# Designing a minibinder for an HD-GYP domain-containing protein

The target was an HD-GYP domain-containing protein from Bacillota.

Target sequence: MKNLRRHMYNVAVLSRKLGSRYGLTGKEMKCLGMAAGFHDVGKKFISSSILFRKGKLTPGEYEIIKMHPVIGADILRKDGFDPAVVEAVKHHHERWDGTGYPDGLKGEEIPLYSRIISIADAYDAMVSGRPYREPVASFKAVNEIFRCSGTQFDPELVKLFLTIQKEDELVCSR

Starting binder sequence: MTIEDVLEILDAVEEALEMYGDDDDKDVKALRSMYRRFKAELIRMIKNNGNNDDDEEIEEILER

In silico complex, binder last:
Amino acid sequence: MKNLRRHMYNVAVLSRKLGSRYGLTGKEMKCLGMAAGFHDVGKKFISSSILFRKGKLTPGEYEIIKMHPVIGADILRKDGFDPAVVEAVKHHHERWDGTGYPDGLKGEEIPLYSRIISIADAYDAMVSGRPYREPVASFKAVNEIFRCSGTQFDPELVKLFLTIQKEDELVCSR
Amino acid sequence: MTIEDVLEILDAVEEALEMYGDDDDKDVKALRSMYRRFKAELIRMIKNNGNNDDDEEIEEILER
């Protein structure tokens, strides 16, 4: 499915923008880019009838989808990726408030790369659309990320994200 | 997992190798390991299908 590969590419582009603005360089940027570029690779091992269901998922189906970060991390670990890359993929669905998965990590317990990727992931999911949902305008996606600052997302990283989006609007608007 | 899924993984690994592949570090070696492993998986999947309909595409894929 081309949408998943395109999504992972878009997330890597935005994650690298965030990482650069955060001050990451050299190996850190490489690790972030690889983690972002492969963050959803585990979804290739989930049935498409579950992954792309147009209706509401059952609790059991949702539990299956929630395995993709662990599955993706295991794929990368098997081939010898840096532990920072593996952990970033494993935890990219943790939430700043500790209600995420797989481990319920809270705040700064969440790997930095995972916190960056989670913002880029959410943004692209909203603006690119999904098989079961129409895309939303960029300003609505930005507002939703702002509303989730301190709950779903690291508030300091949300500030950086907002700065990047303001700059992109000025460059692209004319 | 389908043949198309494996092809998409291989494409993503090739893109990463184009971006980083001149380095001889552990992560580039991991990318090459991933490429070999999923290419081997692709070959197994194609042979298990036992169907000649895709022979030209299969030859092209195997020569990549």

Every structure and binding outcome here came from computation, not measurement.

## Round 1

The starting design, the first reference, received lysine in place of Tyr20 (helix 1) and leucine in place of Ala30 (helix 2). Tyr20 had hydrogen-bonded to target Arg16 and touched Lys30 and Met34; Ala30 had rested against target Gly80 and Phe81.

The pair was predicted to impair binding severely, and no reliable complex emerged. Lysine may have been repelled by its basic neighbors, or leucine may have lacked room.

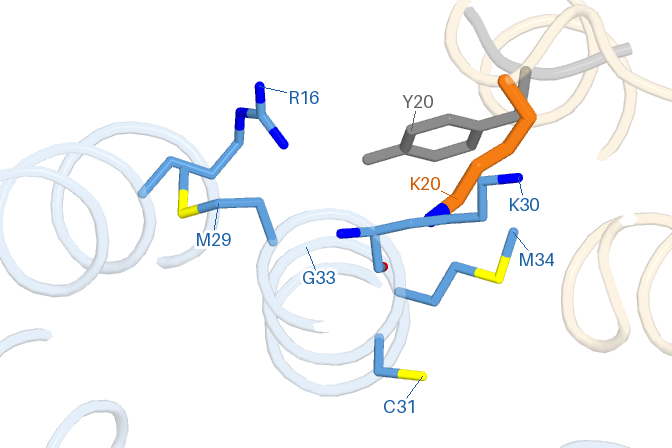
Lysine in place of Tyr20, overlaid on the reference pose near target Arg16, Lys30 and Met34, with the old side chain gray, the new orange and the target blue. In every panel, a dashed line is a polar contact in that particular model; the discussion ignores those that don't recur across predictions.

## Round 2

Leucine in place of Ala30 was now paired with leucine in place of Ala12, a helix 1 residue that grazed target Arg5 and Phe38.

This variant came out far behind in the prediction, without a dependable pose. The shared Leu30 suggested crowding at the target's Gly80 loop, although it was never tested alone.

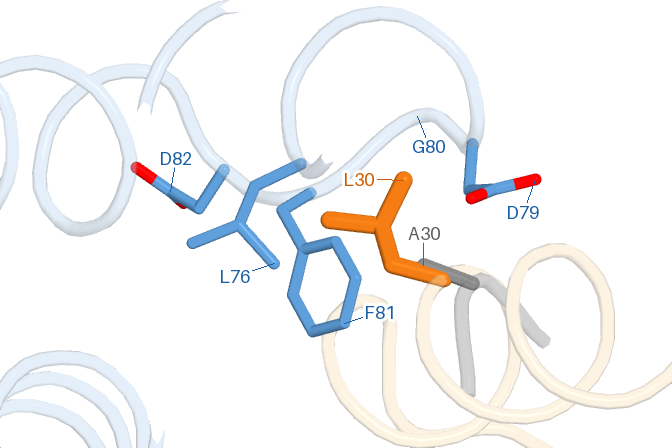
Leucine in place of Ala30, overlaid on the reference pose beside target Gly80 and Phe81.

## Round 3

Helix 1 took arginine in place of Glu15, which had formed a salt bridge with target Arg5, and phenylalanine in place of Tyr20, the partner of target Arg16.

Together they were predicted to impair binding. Phe20 still touched target Lys30 and Met34 but lacked the hydrogen-bonding hydroxyl. Arg15 put positive charge beside target Arg5, which now paired with binder Asp11. Either change could have been costly.

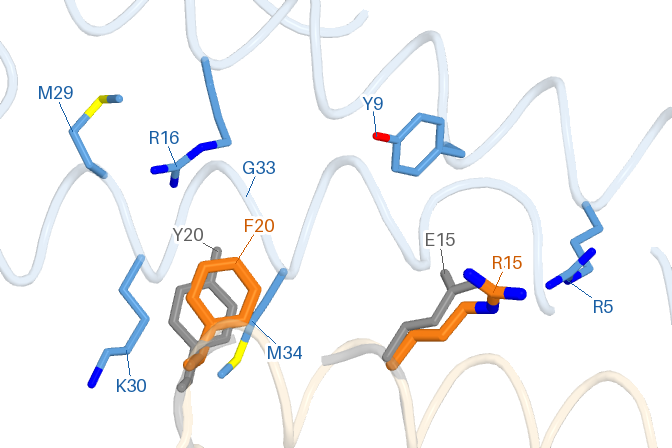
Phenylalanine in place of Tyr20 and arginine in place of Glu15, with target Arg5, Arg16 and Met34.

## Round 4

Isoleucine in place of Ala12 accompanied tyrosine in place of Leu31. The alanine had made only glancing contact, whereas Leu31, on helix 2, had nestled against target Met34, Phe38 and Phe81.

The prediction put this design far behind and left its placement uncertain. A larger ring with a polar hydroxyl may have suited that hydrophobic patch poorly, though Ile12 could have contributed.

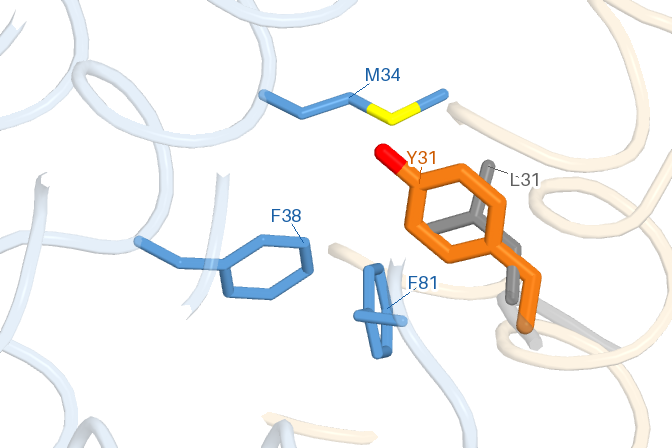
Tyrosine in place of Leu31, with target Met34, Phe38 and Phe81.

## Round 5

The changes were serine in place of Asp5 (helix 1) and arginine in place of Phe38 (helix 2). Asp5 had been salt-bridged to target Lys44, and the binder's Phe38 had covered target Phe45 and Ile75.

Predicted binding was greatly impaired, with no credible pose. Removing a charge pair while bringing a charge onto a nonpolar surface was the likely cause.

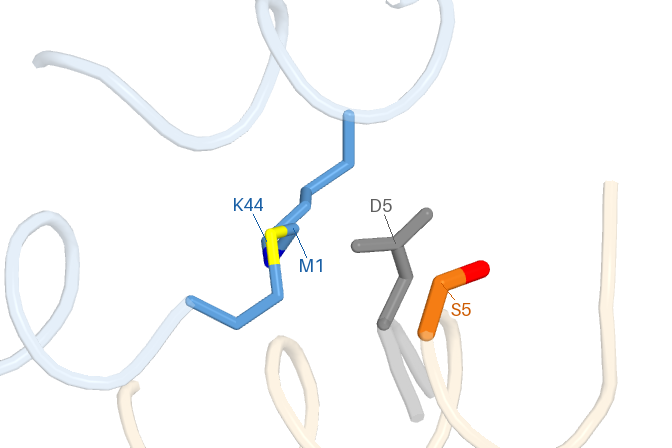
Serine in place of Asp5, with target Met1 and Lys44.

## Round 6

This round tested phenylalanine in place of Glu15, the salt-bridge partner of target Arg5, and glutamine in place of Lys26, a helix 2 residue that had brushed target Gly80.

The variant came out ahead in the prediction and became the reference. Phe15 lay against target Arg5 and Tyr9, while binder Asp11 took over the salt bridge. Gln26 hydrogen-bonded to the backbone of target Gly80 and touched Asp82. Both aromatic packing and the new bond may have helped.

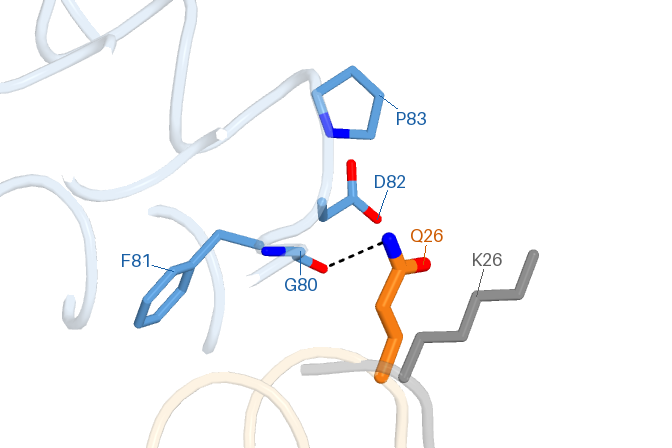
Glutamine in place of Lys26, with target Gly80, Phe81 and Asp82.

## Round 7

Glycine in place of Asp5, which had paired with target Lys44, came with leucine in place of Met34. This helix 2 methionine had reached target Phe38, Leu76, Asp79 and Phe81.

The changes were predicted to impair binding. Gly5 scarcely met target Lys44. Leu34 still touched target Asp79 and Phe81, and its backbone hydrogen-bonded to Asp79, but it missed Phe38 and Leu76. Shorter reach at either position probably mattered.

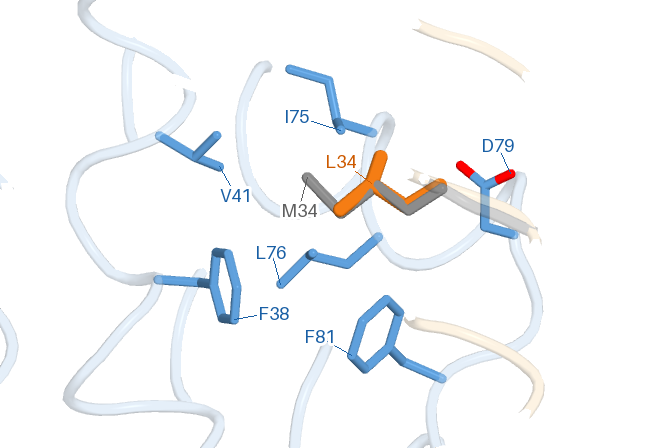
Leucine in place of Met34, with target Phe38, Leu76, Asp79 and Phe81.

## Round 8

Helix 1 received methionine in place of Leu7, which had no persistent target contact.

Predicted binding was essentially unchanged, and the reference stood. Met7 also stayed clear of the target, which likely explained the tolerance, although binder Met1 lost a contact with target Lys44.

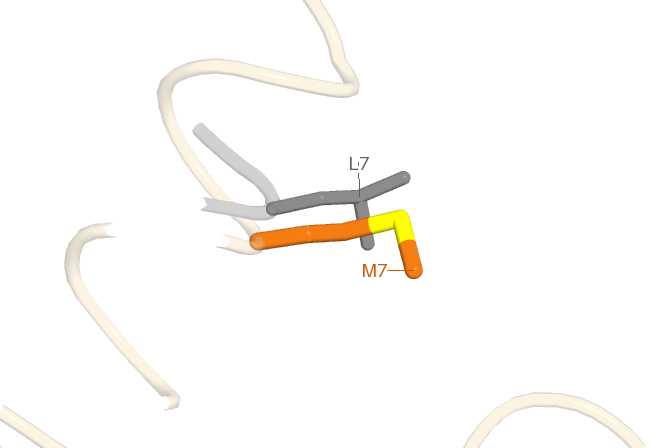
Methionine in place of Leu7, with no target residue near enough to draw.

## Round 9

The single change was alanine in place of Val13, on helix 1 against target Phe38.

It came out behind in the prediction. Ala13 hardly reached the ring, binder Leu31 lost target Met34, and binder Met34 lost target Leu76. Valine's extra bulk apparently supported the surrounding hydrophobic packing.

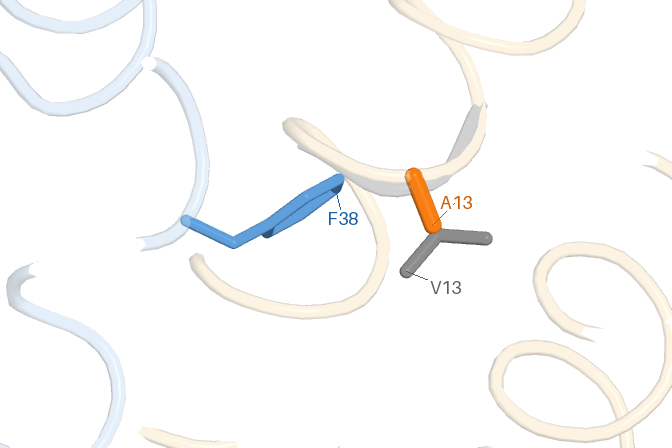
Alanine in place of Val13, beside target Phe38.

## Round 10

Asparagine in place of Asp27 (helix 2) was combined with leucine in place of Arg64, the terminal residue, which made no lasting target contact. Asp27 had touched target Met34 and Phe81 and hydrogen-bonded to the backbone of Asp82, close to that residue's negative charge.

The pair was predicted to improve binding, and both changes entered the reference. Asn27 lost target Met34 but kept Phe81 and the hydrogen bond, while Leu64 stayed off the interface. Relief of charge repulsion was the likeliest explanation, though it was not isolated.

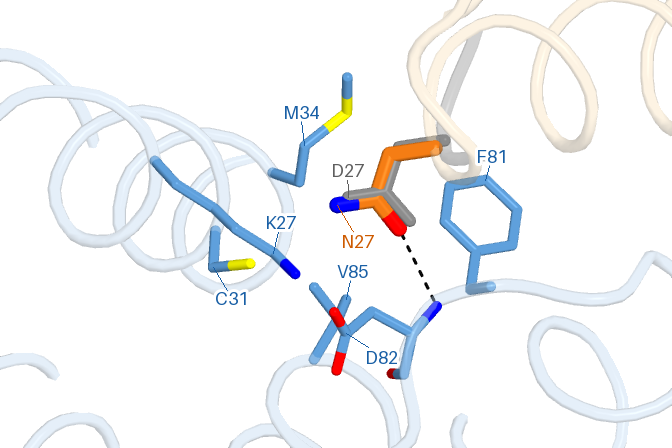
Asparagine in place of Asp27, with target Met34, Phe81 and Asp82.

## Round 11

Next came arginine in place of Glu8 and glutamine in place of Asn27. Glu8, on helix 1, had touched target Met1 and formed a salt bridge with Lys44; Asn27 had bonded to the target's Asp82 backbone.

In the prediction the design fell far behind and found no trustworthy pose. Arginine may have repelled target Lys44, and the longer amide may have overshot its partner.

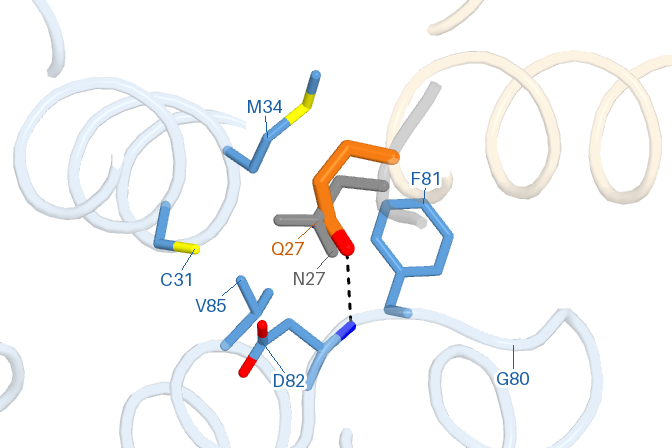
Glutamine in place of Asn27, with target Phe81 and Asp82.

## Round 12

The binder took glutamine in place of Tyr20, then resting on target Lys30 and Met34, and tyrosine in place of Arg37. This helix 2 arginine had formed a salt bridge with target Asp79, hydrogen-bonded to the Ile75 backbone and lain against Lys78 despite their like charges.

A large impairment of binding was predicted. Gln20 retained only target Met34, Tyr37 made no stable contact, and binder Ser33 stopped packing against target Asp79. Losing the arginine's network probably contributed.

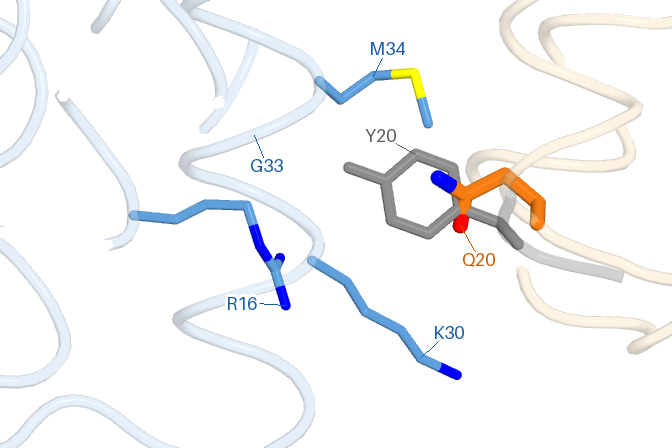
Glutamine in place of Tyr20, with target Arg16, Lys30 and Met34.

## Round 13

Isoleucine in place of Glu4, a helix 1 residue without regular target contact, joined isoleucine in place of Arg37, the partner of target Asp79.

The variant came out far behind in the prediction. Ile4 remained uninvolved, Ile37 only skimmed target Asp79, and binder Ser33 lost its hydrogen bond there. Although binder Ala12 gained target Phe38, the results again pointed to a need for arginine's reach and charge.

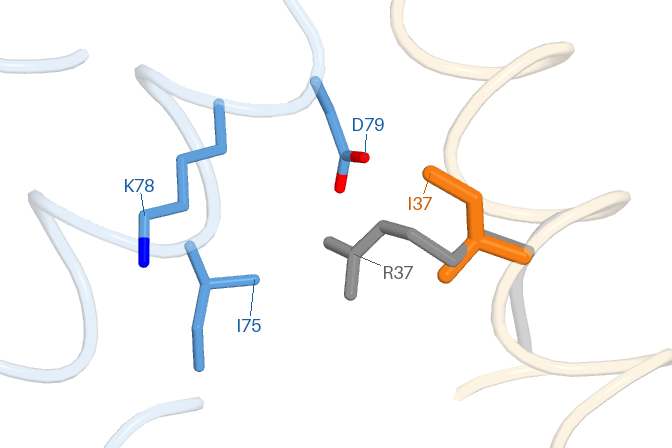
Isoleucine in place of Arg37, with target Ile75, Lys78 and Asp79.

## Round 14

Helix 2 received methionine in place of Leu31 and valine in place of Phe38. The leucine had contacted target Met34, Phe38 and Phe81, and the phenylalanine target Phe45 and Ile75.

These changes were predicted to impair binding sharply. Met31 kept the leucine's partners, but Val38 lost hold of the target, and binder Arg37 lost its bond to target Ile75. Valine, apparently too short, was the likelier cause.

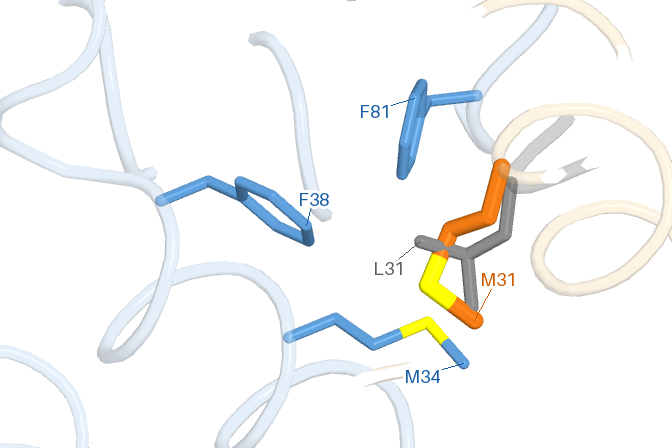
Methionine in place of Leu31, with target Met34, Phe38 and Phe81.

## Round 15

This round tried methionine in place of Ala12, which in the current reference touched target Leu4.

The change was predicted to improve binding and was carried forward. Met12 reached target Leu4, Met8, Phe38 and Val41, apparently filling hydrophobic space that alanine had left empty. Binder Glu18 also gained a salt bridge with target Arg5, and binder Tyr20 regained its hydrogen bond to target Arg16.

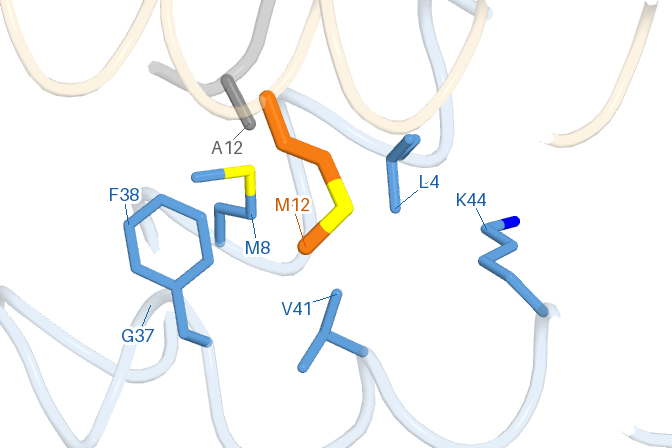
Methionine in place of Ala12, with target Leu4, Met8, Phe38 and Val41.

## Round 16

The same site received isoleucine in place of Met12, which had spanned target Leu4, Met8, Phe38 and Val41.

Isoleucine came out behind in the prediction. It kept those partners except Val41. Elsewhere, binder Asp5 regained its salt bridge, but binder Glu18 lost its own and binder Ala16 left target Phe38. A flexible, unbranched chain seemed to fit best, consistent with the earlier leucine and isoleucine pairs.

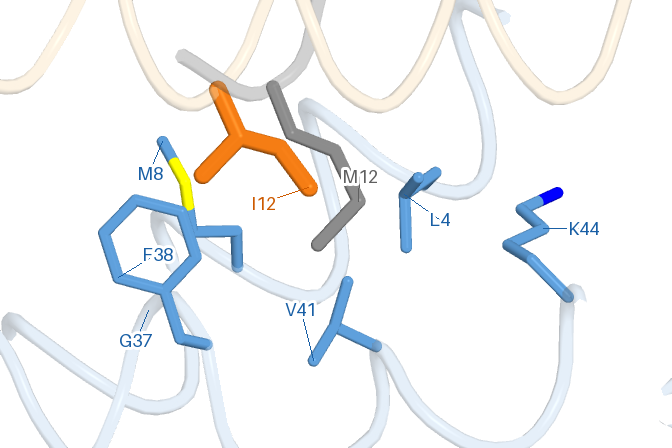
Isoleucine in place of Met12, with target Leu4, Met8, Phe38 and Val41.

## Round 17

The changes were tyrosine in place of Glu8, salt-bridged to target Lys44, and tyrosine in place of Ser33, hydrogen-bonded from helix 2 to target Asp79.

Binding was predicted to be impaired. Tyr8 touched target Leu4 and Lys44, and Tyr33 touched target Asp79, but neither kept the polar interaction. Binder Arg37 also lost target Ile75 and Lys78. Contacts gained elsewhere apparently did not compensate.

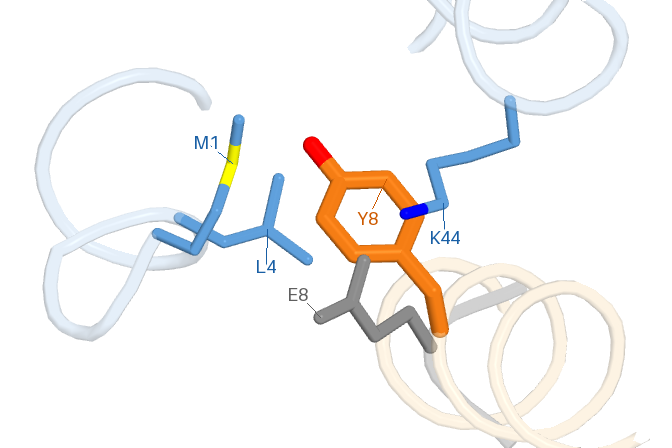
Tyrosine in place of Glu8, with target Met1, Leu4 and Lys44.

## Round 18

Phenylalanine in place of Leu31 accompanied lysine in place of Met34. Both original residues had packed against target Phe38 and Phe81.

The prediction placed this variant far behind, with no convincing complex. The ring may have crowded the hydrophobic patch, or lysine may have buried a charge in it.

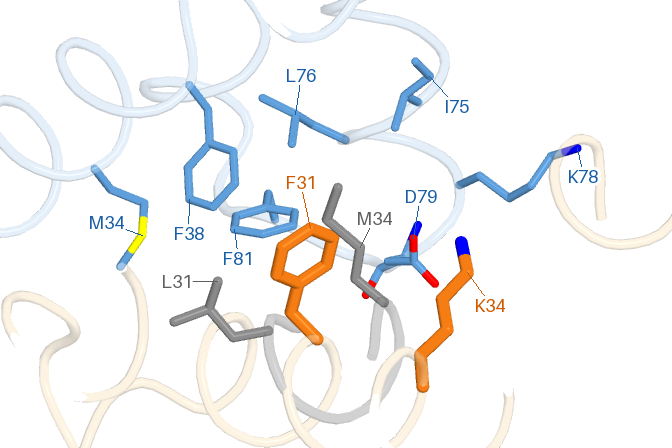
Lysine in place of Met34 and phenylalanine in place of Leu31, overlaid on the reference pose near target Phe38, Leu76 and Phe81.

## What the predictions favor

The best design came from round 15 and carried Met12, Phe15, Gln26, Asn27 and Leu64. It came out far ahead of the start in the prediction, with a confidently modelled interface.

Final binder sequence: MTIEDVLEILDMVEFALEMYGDDDDQNVKALRSMYRRFKAELIRMIKNNGNNDDDEEIEEILEL

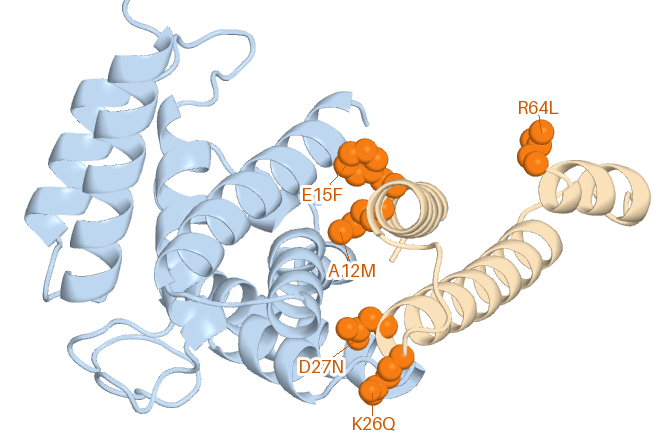
The final complex, with the target pale blue, the binder pale orange and side chains differing from the start as orange spheres.

The predictions favored a hydrophobic center around target Phe38 and Phe81, supplied by binder Met12, Val13, Leu31 and Met34, with the binder's Phe38 ring covering target Phe45 and Ile75. Evidence was clearest for long, unbranched methionine at 12 and valine over alanine at 13; other preferences rested on paired changes.

Around that center, they favored binder Glu8 and Asp5 near target Lys44, Phe15 against target Arg5 and Tyr9, and Tyr20 toward target Arg16. Target Asp79 suited binder Arg37 and Ser33, while the target's Gly80–Asp82 backbone suited neutral amides at binder positions 26 and 27.

The predictions argued against shortening the central side chains, putting charges among them, adding bulk at binder position 30 or rings at 31, and facing the target's Arg5, Arg16 or Lys44 with positive charge.